Shaping an antibody Fv against a secreted protein

The surface our antibody covers has an acidic helix on one side and, beside it, two strands joined by a tight turn, where arginines, aromatic rings and exposed backbone lie close together. It belongs to our target, a secreted protein or possibly one domain of it.

The target sequence is: MPKGFKAARSAVIAALESGRYLHAARGDIEVKNLLALGAVSAGDVIEVIRACNGTHYSCSPHHAVPAIEVHVLRRSGWYIKFYFIEPQTWFISVHE

We start from this Fv: VH: QVQLQESGPGLVKPSQTLSLTCSFSGFSLSISRVSFGWIRQPSGKGLEWLAYIYLDGFTDYNPSLKSRLTISKDTSKNQVSLKITSVTAADTAVYFCARILHFNFGYWGQGTLVTVSS VL: DIQMTQSTSSLSASVGDRVTITCRASQRVSRFLAWYQQKPGKAVKLLIYYTSNLQSGVPSRFSGSGSGTDYTLTISSLQQEDFATYFCQQNLADPTTFGQGTKLEIK

Predicted complex (target, then binder):
């Protein structure tokens, strides 16, 4: 489990580079996941994340499963949400 | 059909707080989860980004102005607001609000001029 | 901060001309570059996003291209309504920044 901004950023970049992640937007019909729709690429998302610093980052409990930490990066109109479910699966969604 | 309209005081004296509002039509904040920004343009100069407010209500500010800026939204009034404290003549500009589209400023208001003068 | 430079502040052109407006970034901005049109008293219009994608409702005579640090907006056959000021914007690095603008005037 990554802790803090730098660990979370490293983990989500690694997931995006390897393709080892799933799309998070299955229950959220209010906000489209632009990564899942192919409107943006994993490479695009990585470039945005690399430009983030700690002021763009927050972490909070998942609304349905409070043991899961939800990480959010917000920068330059990008909203990137990701969380980890044991043992090895990241879930990622990208919104505008 | 999406339309934004800025409203502001026109004239503000130095050291006072400048308050601006952005009103919308063609969508509702209570239904649509969208992000907004404020941009300004001093006379004869380029555009300067001021602030974002994200779809979940979190805010981000231009670091050069961060200590003086507050962006907020009021879902019930369908409005986004910006406050700038301790204004000087350097804050004289046309102020624009915009809604984010394609991660850029997709829909803009027509702008409102604010003059800071004693 | 990434500085966006539009080397030409003012251009004169005639209806029907092909016009190219340039924008240079002080460092790489990848494809996170947009173009806007500004007319006095009117809402600013997004023309191009992601370097070359045409925003809905923008005429096909507008096109964008470029990579790295050098980007262009092209109007293939200038129309009367195209006389305006054009700005580029990078949206890769915080803070997002704009070029100083290129005013396109009727000759």
């Amino acid at each position: 489990m990554p802790k803090g901004f730098k660990a979370a950023r490293s983990a989500v970049i690694a997931a995006l580079e390897s393709g080892r992640y799933l799309h998070a937007a299955r229950g959220d019909i209010e906000v489209k996941n632009l990564l899942a729709l192919g409107a943006v690429s994993a490479g695009d998302v990585i470039e945005v994340i690399r430009a983030c610093n700690g002021t763009h980052y927050s972490c909070s409990p998942h609304h349905a499963v409070p043991a899961i930490e939800v990480h959010v990066l917000r920068r330059s109109g990008w909203y990137i949400k990701f969380y980890f479910i044991e043992p090895q699966t990241w879930f990622i969604s990208v919104h505008e | 059909q999406v339309q934004l309209q800025e409203s502001g005081p026109g004239l503000v004296k130095p050291s006072q707080t400048l308050s601006l509002t952005c009103s919308f039509s063609g969508f509702s904040l209570s239904i649509s989860r969208v992000s907004f920004g404020w941009i300004r343009q001093p006379s004869g100069k380029g555009l300067e980004w001021l602030a974002y407010i994200y779809l979940d209500g979190f805010t981000d500010y231009n670091p050069s102005l961060k200590s003086r800026l507050t962006i907020s939204k009021d879902t019930s009034k369908n409005q986004v607001s910006l406050k700038i404290t301790s204004v000087t003549a350097a804050d004289t500009a046309v102020y624009f609000c915009a809604r984010i589209l394609h991660f850029n400023f997709g829909y803009w208001g027509q702008g409102t001029l604010v003059t800071v003068s004693s | 901060d990434i500085q966006m430079t539009q080397s030409t502040s003012s251009l004169s052109a005639s209806v029907g001309d092909r016009v190219t407006i340039t924008c240079r970034a002080s460092q790489r901005v990848s494809r996170f570059l947009a173009w806007y049109q500004q007319k006095p008293g009117k809402a600013v219009k997004l023309l191009i996003y992601y370097t070359s994608n045409l925003q809905s409702g923008v005429p096909s005579r507008f096109s964008g291209s470029g990579s790295g640090t050098d980007y262009t907006l092209t109007i293939s056959s200038l129309q009367q309504e195209d006389f305006a000021t054009y700005f580029c914007q990078q949206n890769l690095a915080d803070p997002t920044t704009f070029g100083q603008g290129t005013k396109l005037e009727i000759k």

All structures and binding outcomes here are computed, with no experiment behind them. Numbering runs sequentially along each chain, not by an antibody scheme. Binder residues are marked VH or VL, and unmarked residues belong to the target. We compare each design with the best so far, which we call the reference.

We begin with VH Phe58Leu + VH Phe103Thr, whose predicted effect on binding is favorable. VH Leu58 rests against Arg74, as the phenylalanine did. In CDR-H3, VH Thr103 keeps Trp78 but gives up the ring's reach to Leu34, Val40 and Val94. Elsewhere, VH Tyr54 gains Tyr79 and the VL Asn91 backbone bonds to Trp78, so the smaller side chains may let their neighbors settle better. This becomes the reference.

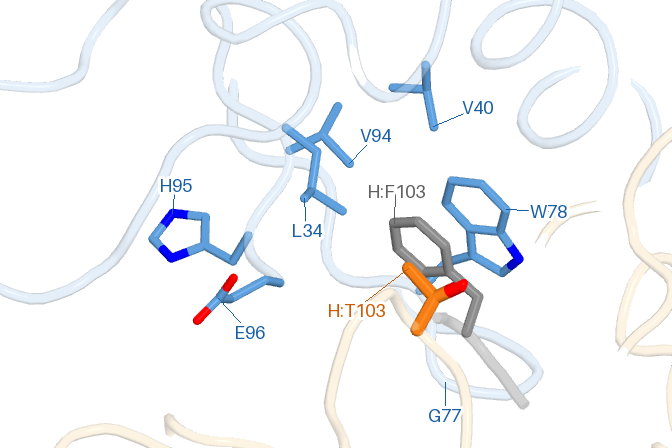
VH Phe103Thr near Leu34, Val40 and Trp78, with the old side chain gray, the new one orange and target residues blue. The close-ups each come from a single predicted structure, whose polar contacts are dashed; only those that persist from model to model count as bonds in the text.

Against the reference, VH Leu29Ser + VH Leu55His + VH Ile100Gly + VL Ala93Trp is predicted to win on binding. VH His55 keeps Tyr79 and trades His95 for Ile29. In CDR-L3, VL Trp93 exchanges a backbone hydrogen bond to Ser76 for packing against Ala51 on the helix. The other two positions only graze the target, before and after. The new nonpolar contacts may help, though we cannot single one out. All four replacements carry forward.

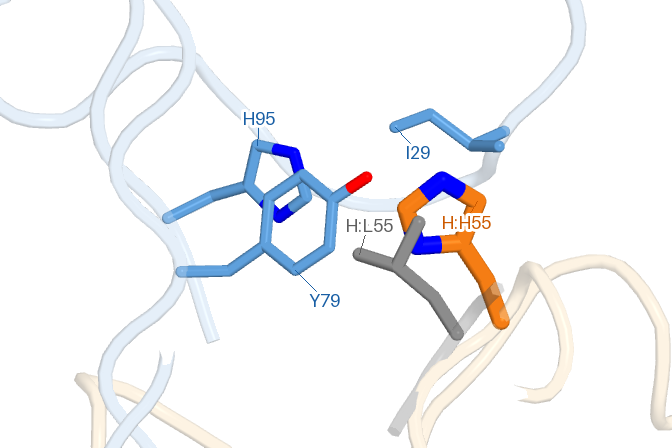
VH Leu55His with Ile29, Tyr79 and His95.

VH Arg33Ser + VH His55Phe + VH Leu101Val + VH Thr103Phe gives a poorer predicted binder than the reference. VH Phe103 recovers Leu34 and Val40, and VH Phe55 reaches Val31, but VH Ser33 forfeits the arginine's salt bridge to Asp28. The added hydrophobic contact apparently does not repay the losses.

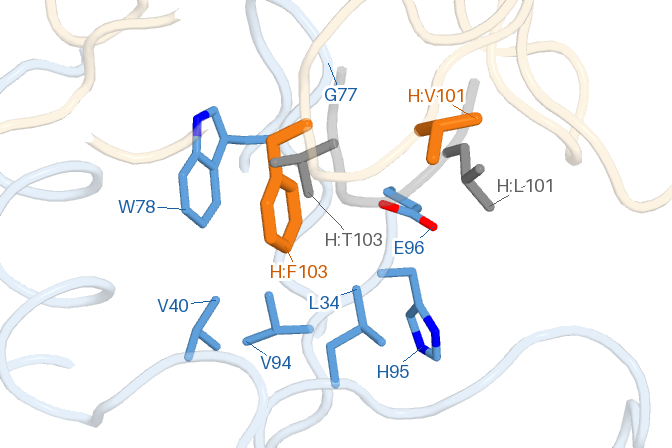
VH Thr103Phe + VH Leu101Val near Leu34, Trp78 and Glu96.

With VL Arg31His + VL Pro95His, the Fv is expected to bind far less avidly, and it cannot be placed reliably on the target. In the reference, VL Arg31 of CDR-L1 pairs with Asp44 and bonds to the Ala39 backbone, while VL Pro95 only brushes Ser76. A shorter, mostly neutral histidine probably cannot stand in for that arginine.

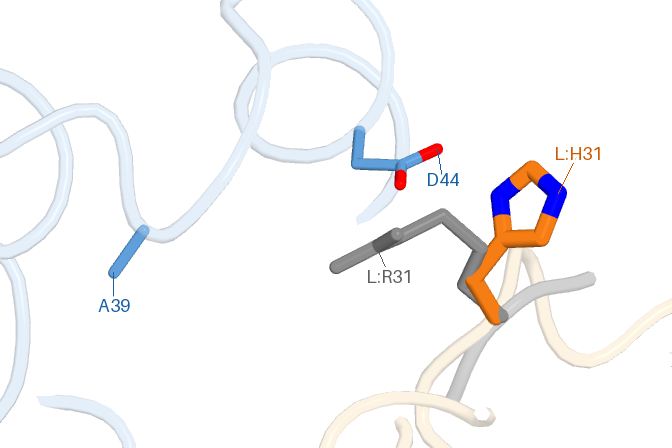
VL Arg31His with Ala39 and Asp44.

For VH Leu58Tyr + VH Thr59Trp + VH His102Tyr + VL Arg31His, the computed verdict is strongly detrimental. VH Tyr102 gains Leu34, but VH Tyr58 loses Val72, and VH Trp59 drops the backbone bond to Arg74. VL His31 offers Asp44 a hydrogen bond in place of a salt bridge. Both chains may therefore share the cost.

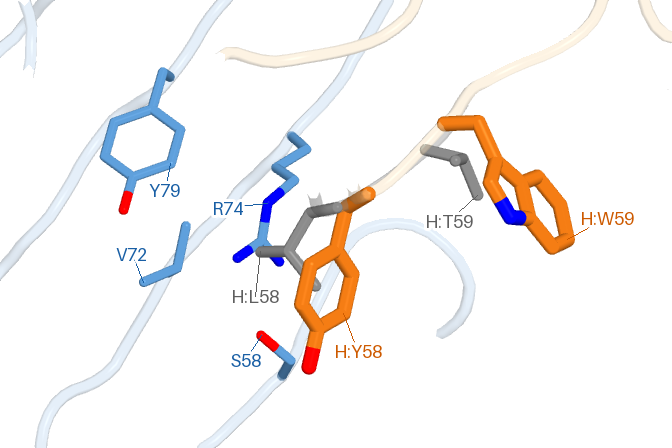
VH Leu58Tyr + VH Thr59Trp near Val72 and Arg74.

The predicted effect of VH Arg99Val + VL Ser30Gly + VL Arg31Gln + VL Phe32Tyr on binding is severely detrimental, and no trustworthy complex emerges. The replacements remove the charges that pair with Glu30 and Asp44 and the hydroxyl that bonds to Glu47, while making the ring against Val48 and Trp78 more polar. Poorer charge complementarity is a plausible cause.

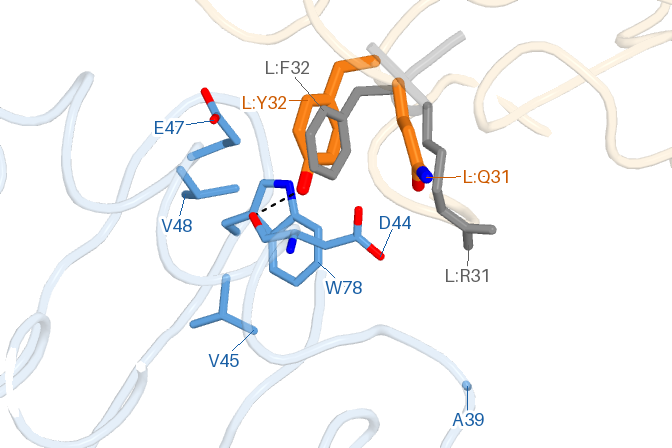
VL Phe32Tyr + VL Arg31Gln near Asp44, Glu47 and Trp78.

Against the reference, VH Thr103Val + VL Arg31Ile loses on predicted binding. Valine, close to threonine in shape, preserves the contacts with Trp78 and Glu96 and adds Gly77. VL Ile31 still touches Asp44, but it can neither balance that charge nor bond to Ala39, which makes it the likelier culprit.

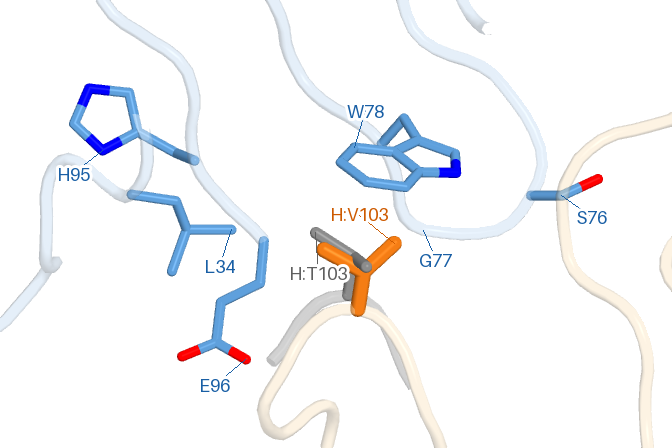
VH Thr103Val with Gly77, Trp78 and Glu96.

VH Ser28Asp + VL Leu92Phe is modelled as a far poorer binder. VL Phe92 repeats the leucine's contacts with Glu47, Val48 and Arg75, which explains little. In CDR-H1, however, VH Arg33 and VH Val34 lose their contacts with Glu30. Perhaps the new aspartate is repelled by this acidic target loop.

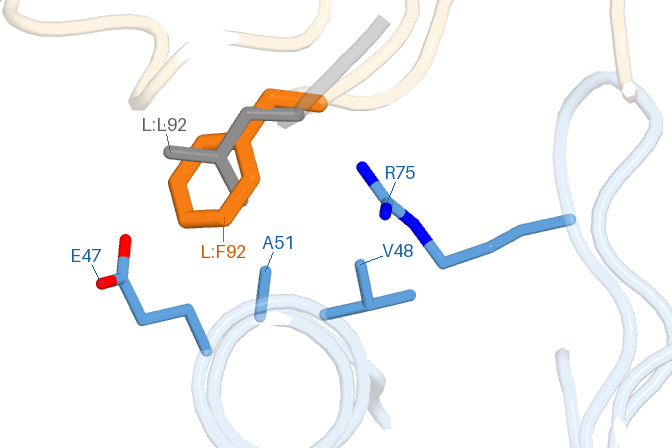
VL Leu92Phe with Glu47, Val48 and Arg75.

With VH Tyr52Ser + VH Asp60His + VL Asn91Leu + VL Leu92Trp, we expect much weaker binding, and the Fv's position is uncertain. The original residues surround the turn from Arg75 to Trp78, with VH Asp60 and VL Asn91 both bonding to the Ser76 backbone. Leucine has no side chain polarity to offer there, and tryptophan may crowd the helix.

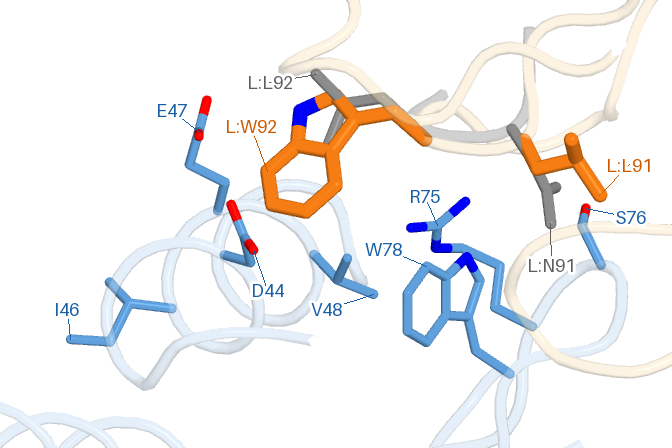
VL Leu92Trp + VL Asn91Leu, laid onto the earlier pose, near Glu47, Ser76 and Trp78.

For VH Tyr54Leu + VH Leu101Ile, the computed verdict is a large loss, with no dependable binding geometry. VH Leu101 is peripheral in the reference, but VH Tyr54 of CDR-H2 lies against Arg74, Gly77, Trp78, Tyr79 and Glu96 and bonds to the turn's backbone. A branched leucine probably fills that space poorly.

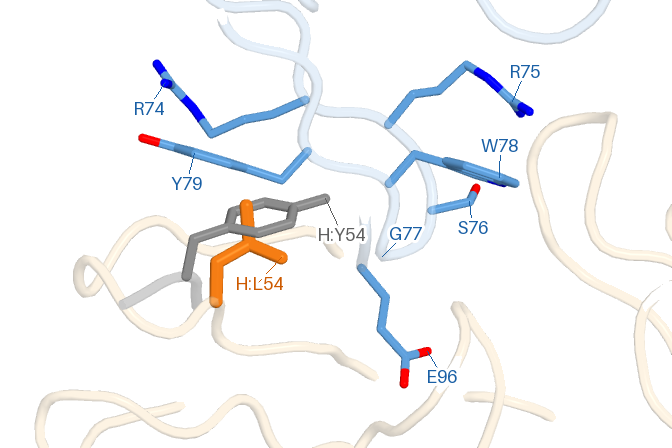
VH Tyr54Leu with Arg74, Gly77 and Tyr79.

The predicted effect of VH Tyr54Asn + VL Asp94Trp on binding is strongly detrimental. VH Asn54 scarcely reaches Arg74 and Tyr79, so most of the ring's packing disappears. VL Trp94 stays against His56 and Arg75 but lacks the aspartate's hydrogen bonds to His56 and Ser76. Either loss could matter.

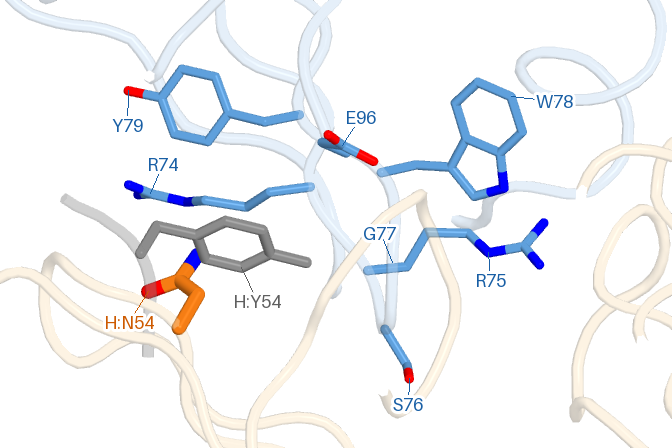
VH Tyr54Asn with Arg74, Trp78 and Tyr79.

Against the reference, VH Tyr52Trp + VH Leu58Met + VH Leu101Phe + VL Phe32Val is expected to lose on binding. VH Trp52 adds Ser76, but VH Met58 lets go of Val72. VL Val32 retains only Trp78, where the phenylalanine also covered Asp44, Glu47 and Val48. Valine seems too small to span helix and strand.

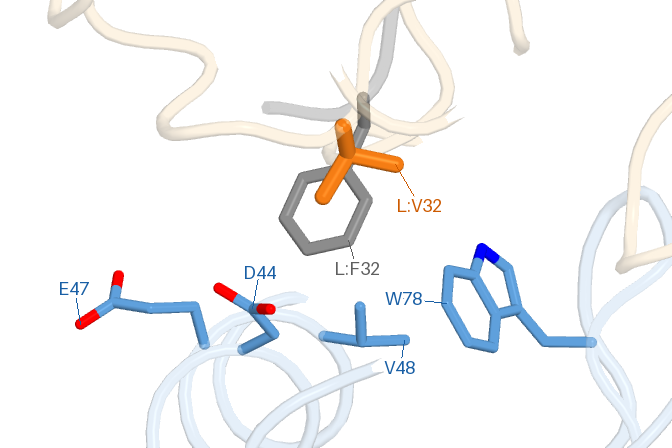
VL Phe32Val with Asp44, Glu47, Val48 and Trp78.

VH Ser28Asp + VH Tyr52Thr + VH Leu101Phe + VL Ser30Ile makes a far poorer predicted binder, without a convincing placement. It removes the ring resting on Gly77 and the hydroxyl bonding to Glu47, and again puts an acid near Glu30. We cannot separate these possible costs.

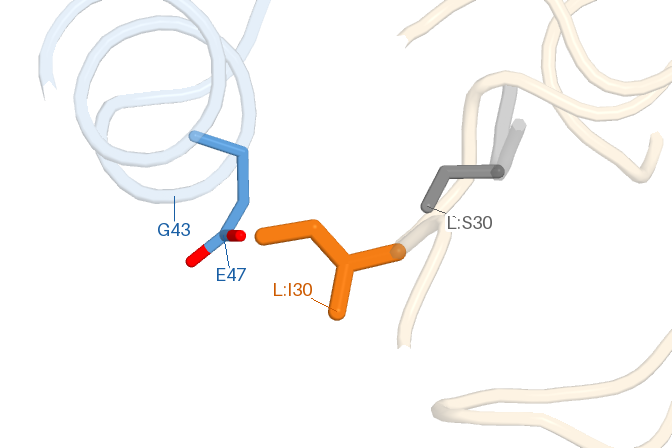
VL Ser30Ile with Gly43 and Glu47.

With VH Arg33Ser + VH His55Trp + VH Thr103Phe + VL Asn91Ser, the Fv is predicted to bind far less avidly. The new rings reach Val31, Leu34 and Val40, but the Asp28 salt bridge goes, and VL Ser91 loses the bonds to Ser76 and Trp78. Again, bulk appears a poor substitute for well-placed polar contacts.

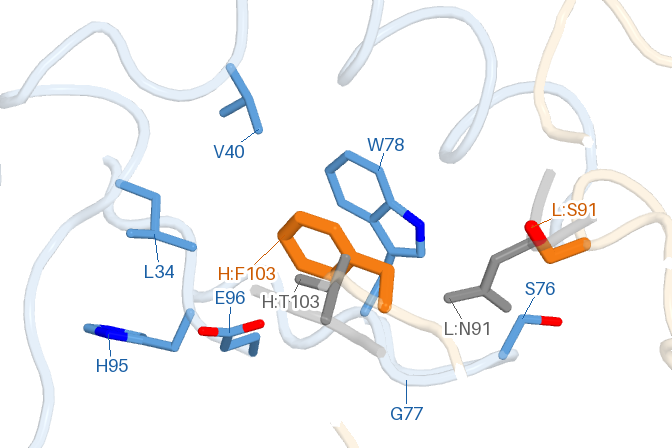
VH Thr103Phe + VL Asn91Ser near Leu34, Ser76 and Trp78.

For VH Arg33Thr + VH Val34Ser + VH Tyr54Phe + VH Thr59Asp, the computed verdict is beneficial. VH Phe54 keeps the tyrosine's packing without its hydrogen bonds, suggesting that the ring matters more than the hydroxyl. VH Thr33 touches Asp28 without a salt bridge, and VH Ser34 leaves Glu30, so those earlier contacts look dispensable. VH Asp59 retains the backbone bond to Arg74 and may suit its positive charge, while VL Asn91 gains a bond to Ser76. The contacts do not clearly assign the gain. All four replacements enter the reference.

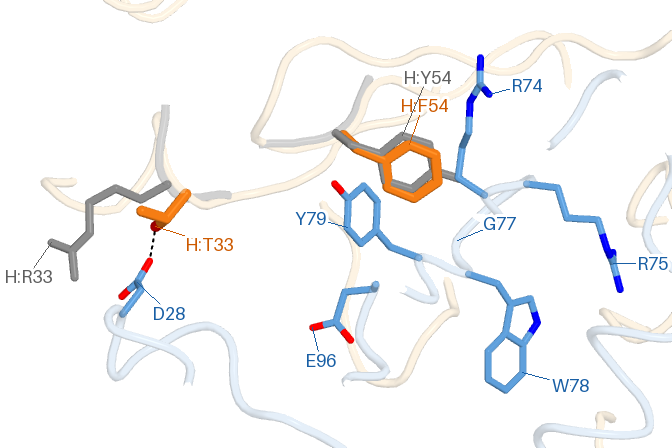
VH Tyr54Phe + VH Arg33Thr near Asp28, Arg74 and Tyr79.

The predicted effect of VH Ser30Ile + VH Phe54Ile + VL Phe32His + VL Trp93Asp on binding is severely detrimental, leaving the complex poorly defined. The rings against Tyr79 and Ala51 are gone, and the one over Val48 becomes smaller and more polar. VL Asp93 may also be unwelcome beside an acidic helix.

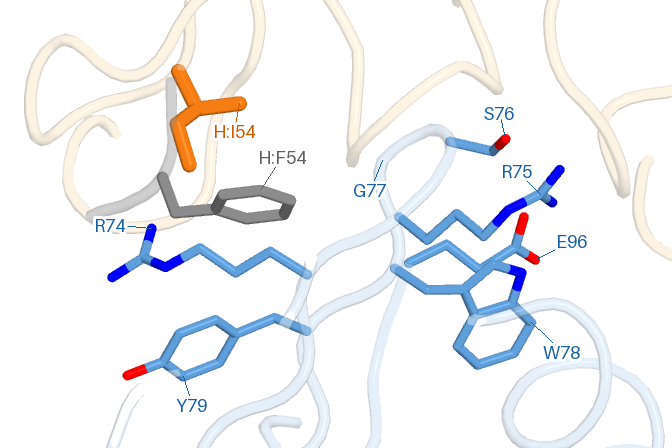
VH Phe54Ile with Arg74, Trp78 and Tyr79.

Against the reference, VH Phe54Met + VH Asp59Gly loses heavily on predicted binding. Methionine keeps the ring's neighbors except Glu96, while glycine gives up the backbone bond to Arg74. Nearby, VH Asp56 trades Tyr79 for a salt bridge with Arg74, and VH Leu58 leaves Val72. Two flexible residues may let CDR-H2 slip.

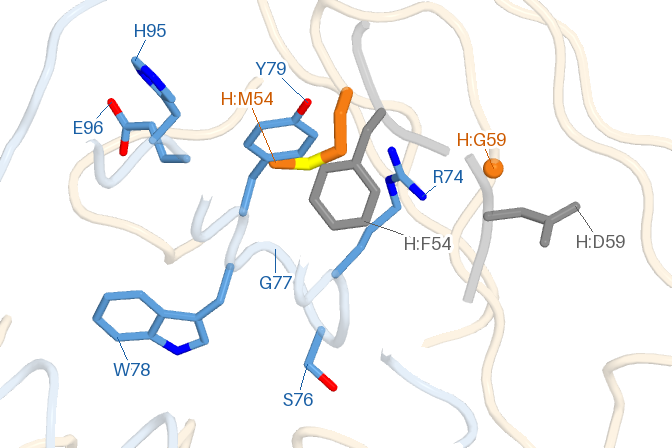
VH Phe54Met + VH Asp59Gly near Arg74, Tyr79 and Glu96.

VH Ser29Arg + VH Phe54Leu + VH Leu101Tyr + VL Asn91Gln is modelled as a far poorer binder, with no reliable arrangement on the target. VH Ser29 and VH Leu101 hardly engage the target in the reference. Suspicion falls instead on the lost ring beside the turn, and on a glutamine that may be too long to reproduce the bonds to Ser76.

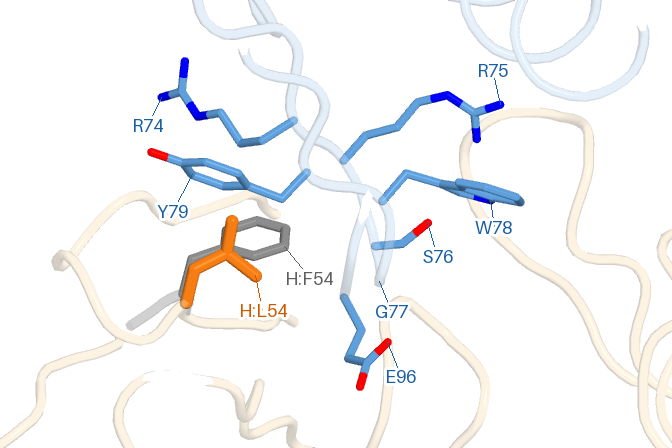
VH Phe54Leu, laid onto the earlier pose, with Arg74, Gly77 and Tyr79.

The best design overall is thus the one that introduces VH Phe54, and its predicted binding is far better than the start's. It carries VH Leu29Ser + VH Arg33Thr + VH Val34Ser + VH Tyr54Phe + VH Leu55His + VH Phe58Leu + VH Thr59Asp + VH Ile100Gly + VH Phe103Thr + VL Ala93Trp, and its interface is modelled with confidence.

Its sequence is: VH: QVQLQESGPGLVKPSQTLSLTCSFSGFSSSISTSSFGWIRQPSGKGLEWLAYIFHDGLDDYNPSLKSRLTISKDTSKNQVSLKITSVTAADTAVYFCARGLHTNFGYWGQGTLVTVSS VL: DIQMTQSTSSLSASVGDRVTITCRASQRVSRFLAWYQQKPGKAVKLLIYYTSNLQSGVPSRFSGSGSGTDYTLTISSLQQEDFATYFCQQNLWDPTTFGQGTKLEIK

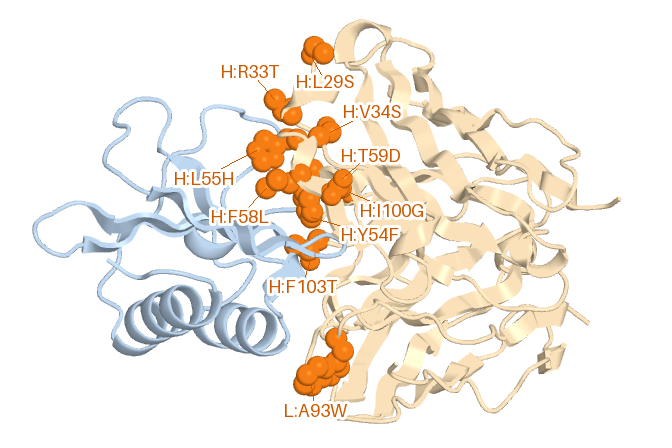
The whole final complex, with the target pale blue, the binder pale orange and side chains that differ from the start as orange spheres.

So what does this target want? Every replacement comes with others, so our lessons are inferences. Along the strands, the predictions favor an aromatic ring at VH 54, flanked by VH His55 and VH Asp56 on Tyr79, VH Leu58 on Val72 and Arg74, and a compact VH Thr103 on Trp78. Around the turn, they favor VH Tyr52 and short hydrogen-bonding side chains: VL Asn91 and VH Asp60 for Ser76, and VL Asp94 for nearby His56. On the acidic helix, they favor VL Arg31 for Asp44 and VL Arg28 and VL Ser30 for Glu47, with VL Phe32, VL Leu92 and VL Trp93 providing nonpolar cover.

The predictions argue against a nonaromatic VH 54, an uncharged VL 31, replacing VL Phe32 or VL Asn91, an acid at VH 28, and larger rings at VL 92 or VH 103. Above all, they favor keeping the central rings and their polar neighbors over simply adding hydrophobic contact.